The target was the GcrA cell cycle regulator from Nitrobacteraceae.

Target sequence: MLTWTDRLDAKLLKLKKDGLSFAEIAEKMGITRNMALGRFQRISGVVFPSQLERRRMRAAAAKLKKDTQLRKETEIVKKMKAAIAAGTDKGKAMKQAHLAGATYVTIGAVFGISHVRAYQIANGR

Starting minibinder: SEEEKEEKKEKVKEQILGVIRGDPKYADYEFVDERMEMMKDLPFSLEELDELYNAALRAIAKAEDPERKEELEELRDDIVAIWYARVKELEAAQ

In silico complex, binder last:
């Protein structure tokens, strides 16, 4: 049976500010993770959404970001492919596409390679 | 200071490796999200970010639980986003 005091509240907030997880805070304070989490939300005013709601929010943001980026990249990739077909060095064409706004993830996908490998090729590595 | 940022970087790197390994003390999503946000302002090299990316890939390949696999895939994508942000920073400095 724990009674939260100003001293215990200050300790909880300091440990969280110091970068400890709620599991680590719970261990240091001799309480459960749920007790640390619940008290933190009450005294800080922060409310953590459920994992389901958090995942829904992330998925919606990611979808919008992908759709927006796809529209930007369509013409850039088309020009990159045309430049390669016309004889431009593959690495140079990839670098030019990146500088025009295409991500190395998208550029890599065109050639079936990772974003890191696309970056390496575009920069002469 | 740069020394303080380097120390913080090494601590966060170790915490993210713990997340990748499935350390239960780091299981809360708010902890992981906070660490990902902190990484944006810490001096991770492209090589260090690639090492974390590859560690995540290895963990994804070994994961059998679909929910855990999804968590690792989210982490992988967050690392790639940080990697890309760093590329843009390096390009702007040229």
């Amino acid at each position: 049976m724990l009674t939260w005091t100003d001293r215990l509240d200050a300790k909880l907030l300091k440990l969280k500010k110091d970068g400890l997880s709620f599991a680590e805070i719970a261990e240091k304070m001799g309480i459960t993770r749920n007790m640390a989490l619940g008290r933190f939300q009450r005294i800080s005013g922060v409310v953590f959404p459920s994992q389901l709601e958090r995942r829904r929010m992330r998925a919606a943001a990611a979808k919008l970001k992908k759709d927006t980026q796809l529209r930007k990249e369509t013409e850039i990739v088309k020009k990159m492919k045309a430049a390669i077909a016309a004889g431009t060095d593959k690495g140079k064409a990839m670098k030019q596409a990146h500088l025009a706004g295409a991500t190395y993830v998208t550029i890599g996908a065109v050639f079936g390679i990772s974003h890191v490998r696309a970056y390496q090729i575009a920069n002469g590595r | 200071s740069e020394e303080e940022k380097e120390e913080k970087k090494e601590k966060v790197k170790e915490q993210i490796l713990g997340v990748i390994r499935g350390d239960p003390k780091y299981a809360d999503y708010e902890f992981v999200d906070e660490r990902m946000e902190m990484m944006k302002d810490l001096p991770f090299s492209l090589e260090e970010l690639d090492e974390l990316y590859n560690a995540a890939l290895r963990a994804i390949a070994k994961a059998e639980d679909p929910e855990r696999k999804e968590e690792l895939e989210e982490l992988r994508d967050d690392i790639v986003a940080i990697w890309y942000a760093r590329v843009k920073e390096l390009e702007a400095a040229q």

All structures were computed, and effects on binding were inferred from those models rather than measured.

The first design changed the binder's F to Y at position 31 and Y to S at position 53, and the predicted effect was strongly negative. F31, in helix 2, had packed against target L20 and S21, and Y53, in helix 3, against target H115. The variant could not be placed reliably, so the added hydroxyl and the lost ring could not be assessed separately.

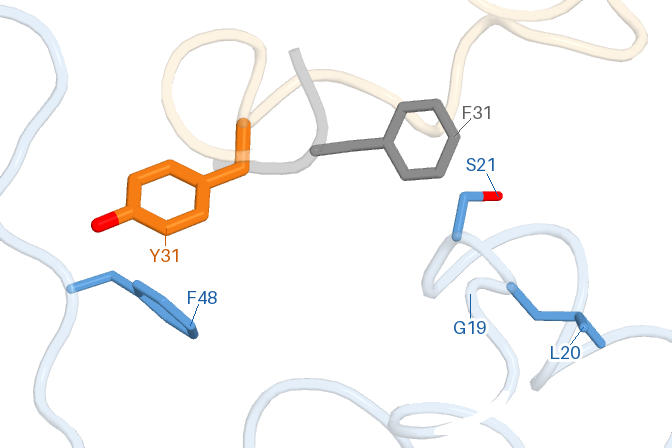
F to Y at position 31, overlaid on the earlier pose near target G19, L20, S21 and F48, with the old side chain gray, the new one orange and target residues blue. Throughout, dashed lines are the polar contacts of just the one model drawn; only those that persist from model to model count as bonds in the text.

Substituting D to N at position 50 and A to D at position 81 had a positive predicted effect. N50 lay against target V116, as D50 had. In helix 4, where A81 had made no steady contact, D81 formed a salt bridge with target K65. This charge pair plausibly helped, although neither substitution was tested alone and binder E71 lost its bridge to target R55. The design became the best so far.

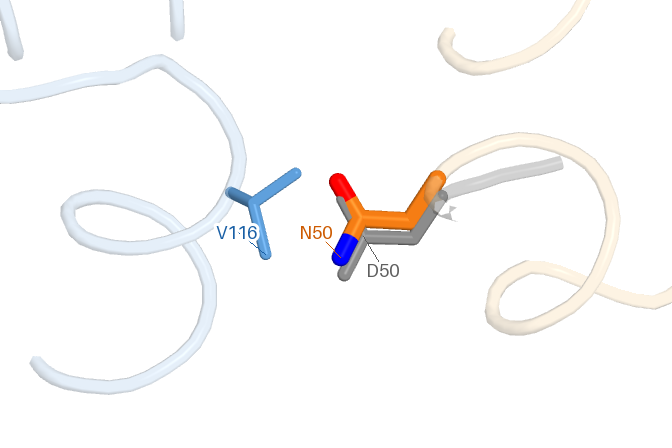
D to N at position 50, beside target V116.

For K to R at position 11 with Y to I at position 53, the predicted effect was negative. R11, in helix 1, lost the lysine's hydrogen bond to the backbone of target D18. I53 no longer reached target H115, nor did binder V80, suggesting that the larger aromatic ring supported this patch.

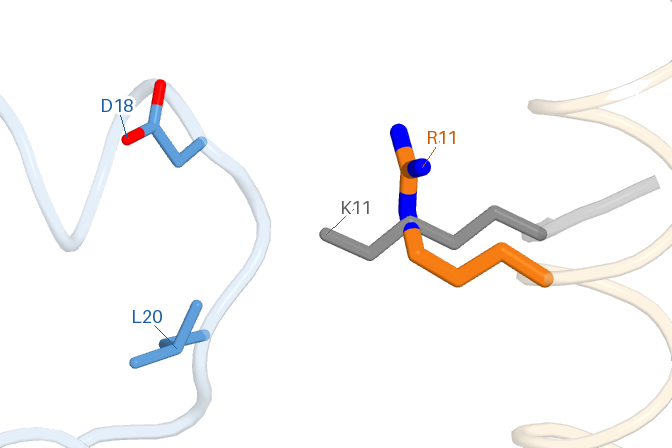
K to R at position 11, near target D18 and L20.

A strongly negative predicted effect followed Y to D at position 29 and W to I at position 83, and no reliable complex emerged. Y29 had hydrogen-bonded to the backbone of target P49 and packed against P49, Q51 and R54. W83 had covered target Y104, H115, V116 and Y119. The smaller replacements probably could not fill these separate sites.

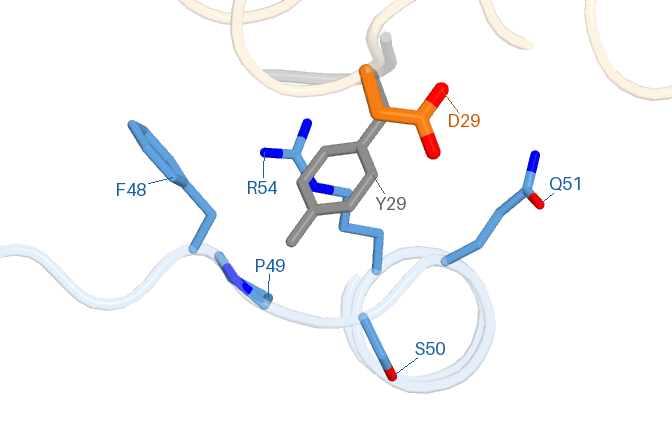
Y to D at position 29, near target F48, P49, S50, Q51 and R54.

The next design combined Y to N at position 29 with E to A at position 74, with a negative predicted effect. N29 hydrogen-bonded to and packed against target R54 but gave up P49 and Q51. A74 only grazed target R58, whereas the glutamate had formed salt bridges with both arginines.

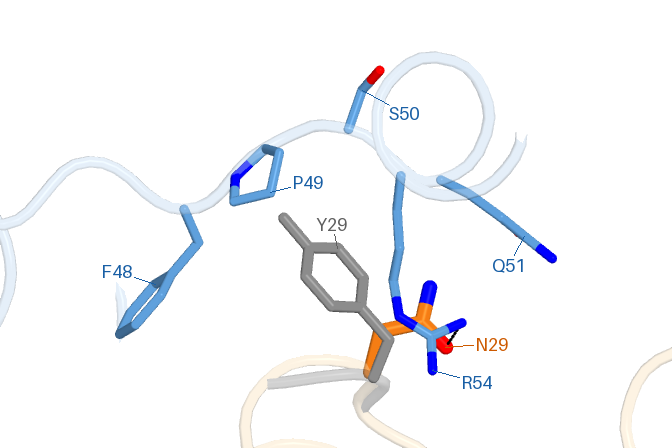
Y to N at position 29, near target F48, P49, S50, Q51 and R54.

With D to Y at position 33 and E to Y at position 74, the predicted effect was strongly negative. Both acids had paired with target R54 and R58. The variant's placement was uncertain, but exchanging negative charges for bulky neutral rings likely suited this basic helix poorly.

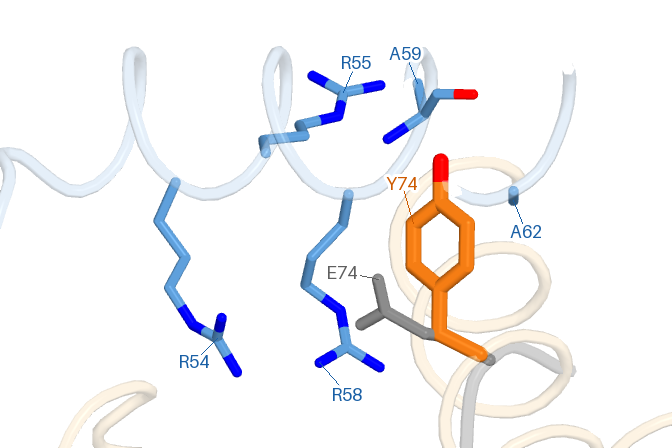
E to Y at position 74, near target R54, R55, R58, A59 and A62.

Changing Y to I at position 29 and W to F at position 83 also gave a strongly negative predicted effect. I29 still packed against target Q51 and R54 but had no hydroxyl to bond with the P49 backbone. F83 held none of the tryptophan's contacts, and binder Y53 and V80 lost target H115. A smaller aromatic ring thus appeared insufficient, at least alongside I29.

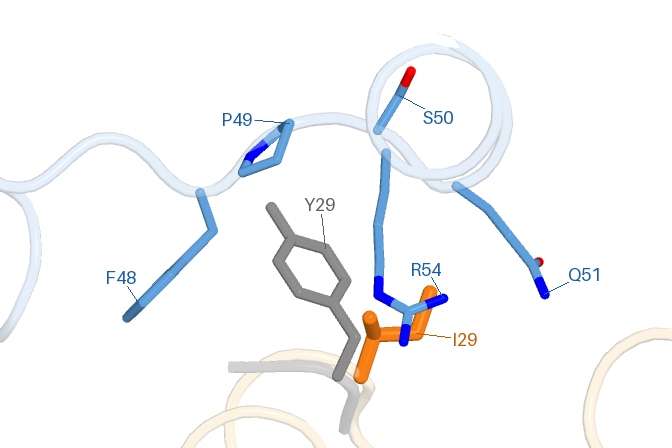
Y to I at position 29, near target F48, P49, S50, Q51 and R54.

The predicted effect of E to A at position 30 with F to Y at position 31 was strongly negative. E30 had formed a salt bridge with target K16 and packed against F22 and F48, a reach that alanine lacks. As in the earlier design containing Y31, no dependable binding arrangement was found.

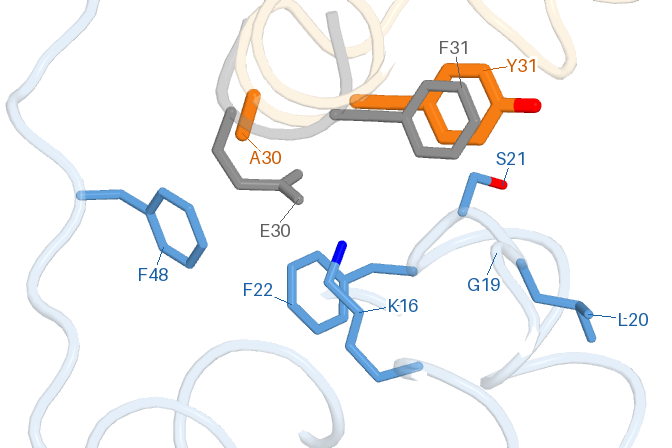
E to A at position 30 and F to Y at position 31, near target K16, G19, L20, S21, F22 and F48.

Pairing K to Q at position 11 with D to E at position 33 produced a negative predicted effect. Q11 preserved the bond to the target D18 backbone. E33 bridged to target R54 but no longer to R58, and binder E30 lost its bridge to target K16. The longer acid may have fitted less well despite its unchanged charge.

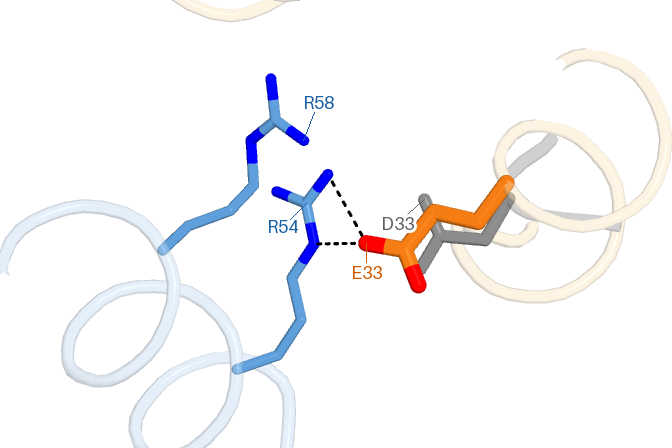
D to E at position 33, near target R54 and R58.

For K to L at position 25 and F to L at position 31, the predicted effect was strongly negative, and the complex could not be modelled with confidence. K25, in a loop, had packed against target E24 and bonded through its backbone to S21. Leucine could in principle keep that bond but offered no positive charge near E24. At position 31, it removed the flat ring lying against target L20 and S21.

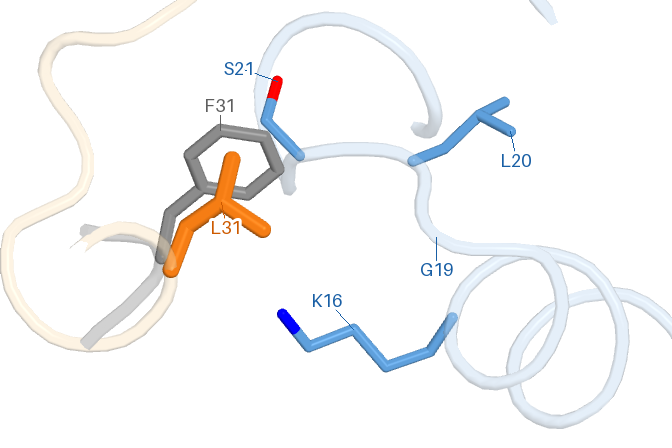
F to L at position 31, overlaid on the earlier pose near target K16, G19, L20 and S21.

Introducing M to K at position 38 and Y to E at position 84 had a positive predicted effect. Neither residue at position 38 contacted the target steadily. E84 kept the tyrosine's hydrogen bond to target H98 and its packing against H98 and T103. It also replaced packing against target Y104 with a bond to that residue's backbone, plausibly because a carboxylate readily accepts a hydrogen bond from a backbone amide. A contribution from K38 could not be excluded. Both substitutions were carried forward in the new best design so far.

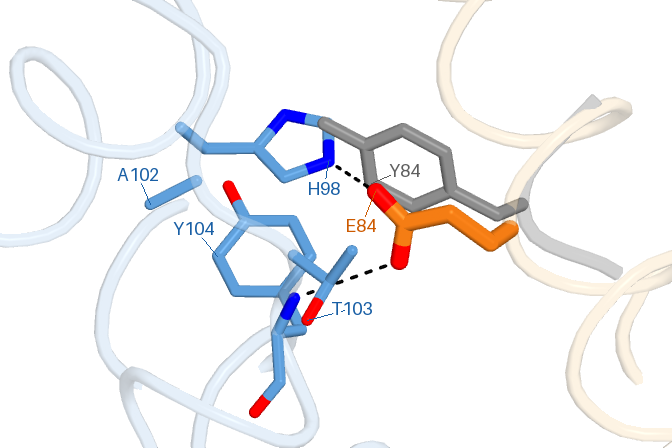
Y to E at position 84, near target H98, A102, T103 and Y104.

Against that design, K to E at position 11 with E to Q at position 84 had a negative predicted effect. E11 lost the bond to target D18, an acid that may have repelled it. Q84 retained only the packing against target T103, suggesting that the glutamate's hydrogen bonds depended on more than side-chain shape.

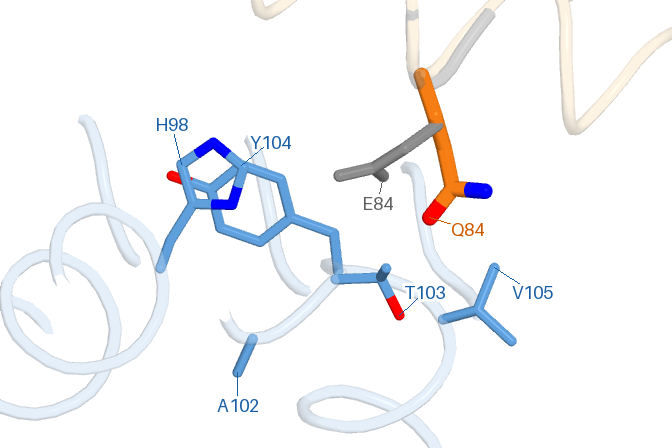
E to Q at position 84, near target H98, A102, T103, Y104 and V105.

The predicted effect was strongly negative for E to D at position 30 together with E to L at position 84. The shorter D30 still touched target F22 but lost K16 and F48. L84 packed against target T103 and V105, but its nonpolar side chain could not hydrogen-bond to H98 or Y104. Binder Q15, Y26 and Y29 also lost hydrogen bonds to the target.

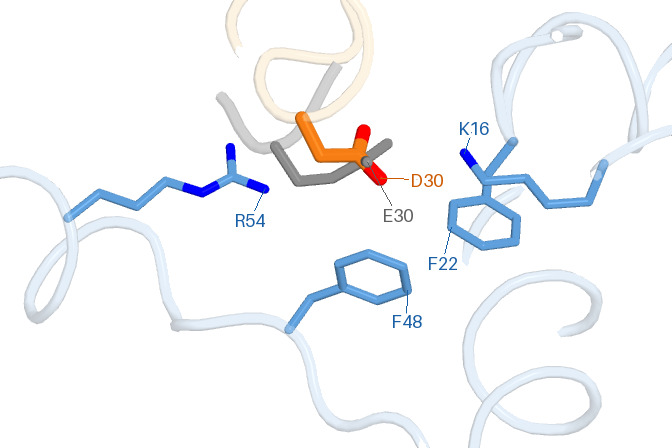
E to D at position 30, near target K16, F22, F48 and R54.

A design with E to Q at position 74 and V to I at position 87 showed a negative predicted effect. I87 packed against target Y104 and Y119, as valine had. Q74 stayed against target R58 but lost the salt bridges to R54 and R58, making the missing charge the likelier cause.

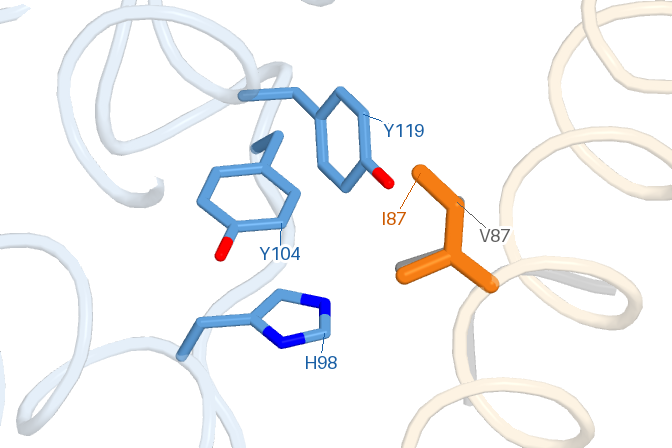
V to I at position 87, near target H98, Y104 and Y119.

Replacing Y with F at position 26 and Q with N at position 94 gave a strongly negative predicted effect. The binder's terminal residue made no steady target contact in either form. Without the hydroxyl, F26 lost the hydrogen bond to target E24 and only brushed S21 and E24, which suggested that this bond had positioned the binder loop.

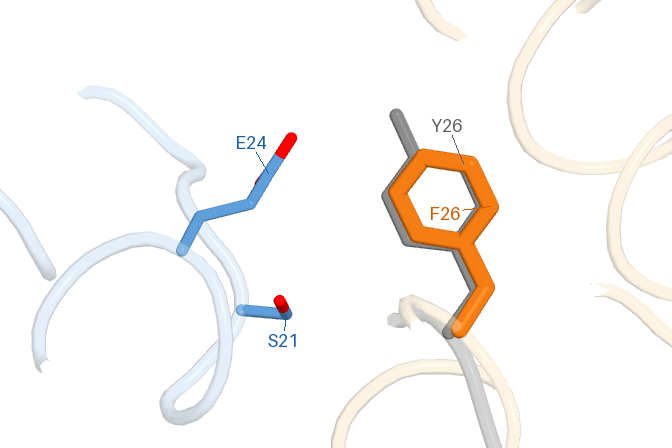
Y to F at position 26, near target S21 and E24.

When Y to D at position 29 was combined with D to F at position 33, the predicted effect was strongly negative. D29 lost target P49 and made only marginal contact with Q51, R54, R55 and R58. F33 gave up the salt bridge to target R54 without gaining steady packing, and binder E74 lost its bridge to R54 too. Relocating the acid apparently did not compensate.

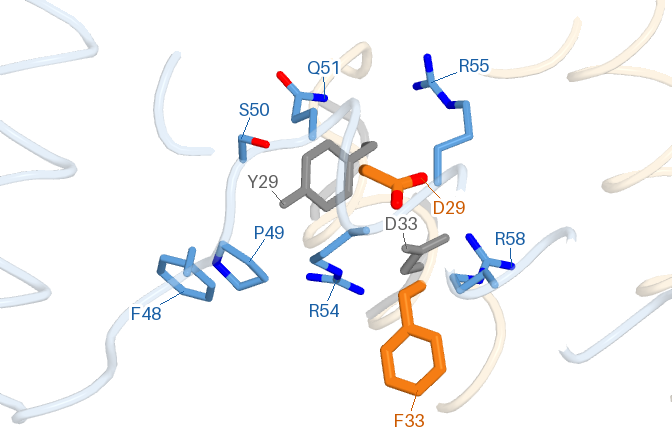
Y to D at position 29 and D to F at position 33, near target F48, P49, S50, Q51, R54, R55 and R58.

The predicted effect of K to H at position 11 with K to R at position 25 was neutral. H11 lost the bond to target D18 and made only faint contact there. R25 kept the lysine's contacts with target S21 and E24 and added a salt bridge to E24. Gain and loss may have cancelled, and neither substitution was retained.

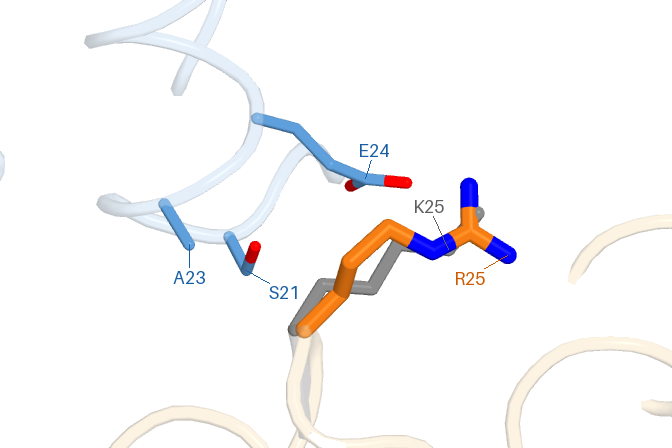
K to R at position 25, near target S21, A23 and E24.

The best design overall carried M to K at position 38, D to N at position 50, A to D at position 81 and Y to E at position 84. Its interface was modelled with confidence, and the predicted effect relative to the start was strongly positive.

Final sequence: SEEEKEEKKEKVKEQILGVIRGDPKYADYEFVDERMEKMKDLPFSLEELNELYNAALRAIAKAEDPERKEELEELRDDIVDIWEARVKELEAAQ

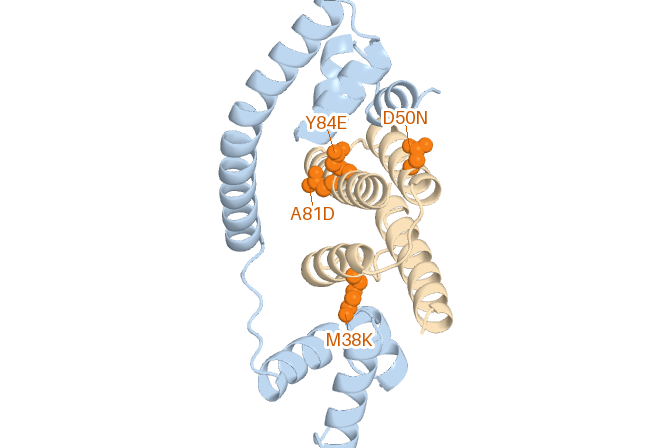
The final complex, with the target pale blue, the binder pale orange and side chains that differ from the start as orange spheres.

Although substitutions were only tested in pairs, the predictions favored a consistent pattern. Binder aromatics carried much of the packing: F31 against target L20 and S21, Y29 against target P49, Q51 and R54, and W83 with Y53 on the target surface around H115. The hydroxyls of binder Y26 and Y29 supplied hydrogen bonds to target E24 and the P49 backbone.

The models also favored acids facing the target's basic residues: binder E30 at K16, binder D33 and E74 at R54 and R58, and binder D81 at K65. Glutamate was preferred at binder position 84, where it bonded to target H98 and the Y104 backbone, and a basic side chain suited position 25 beside target E24. The predictions argued against shrinking the aromatics, adding a hydroxyl at position 31 or removing one at 26 or 29, neutralizing the interface acids, and altering their length at positions 30 and 33.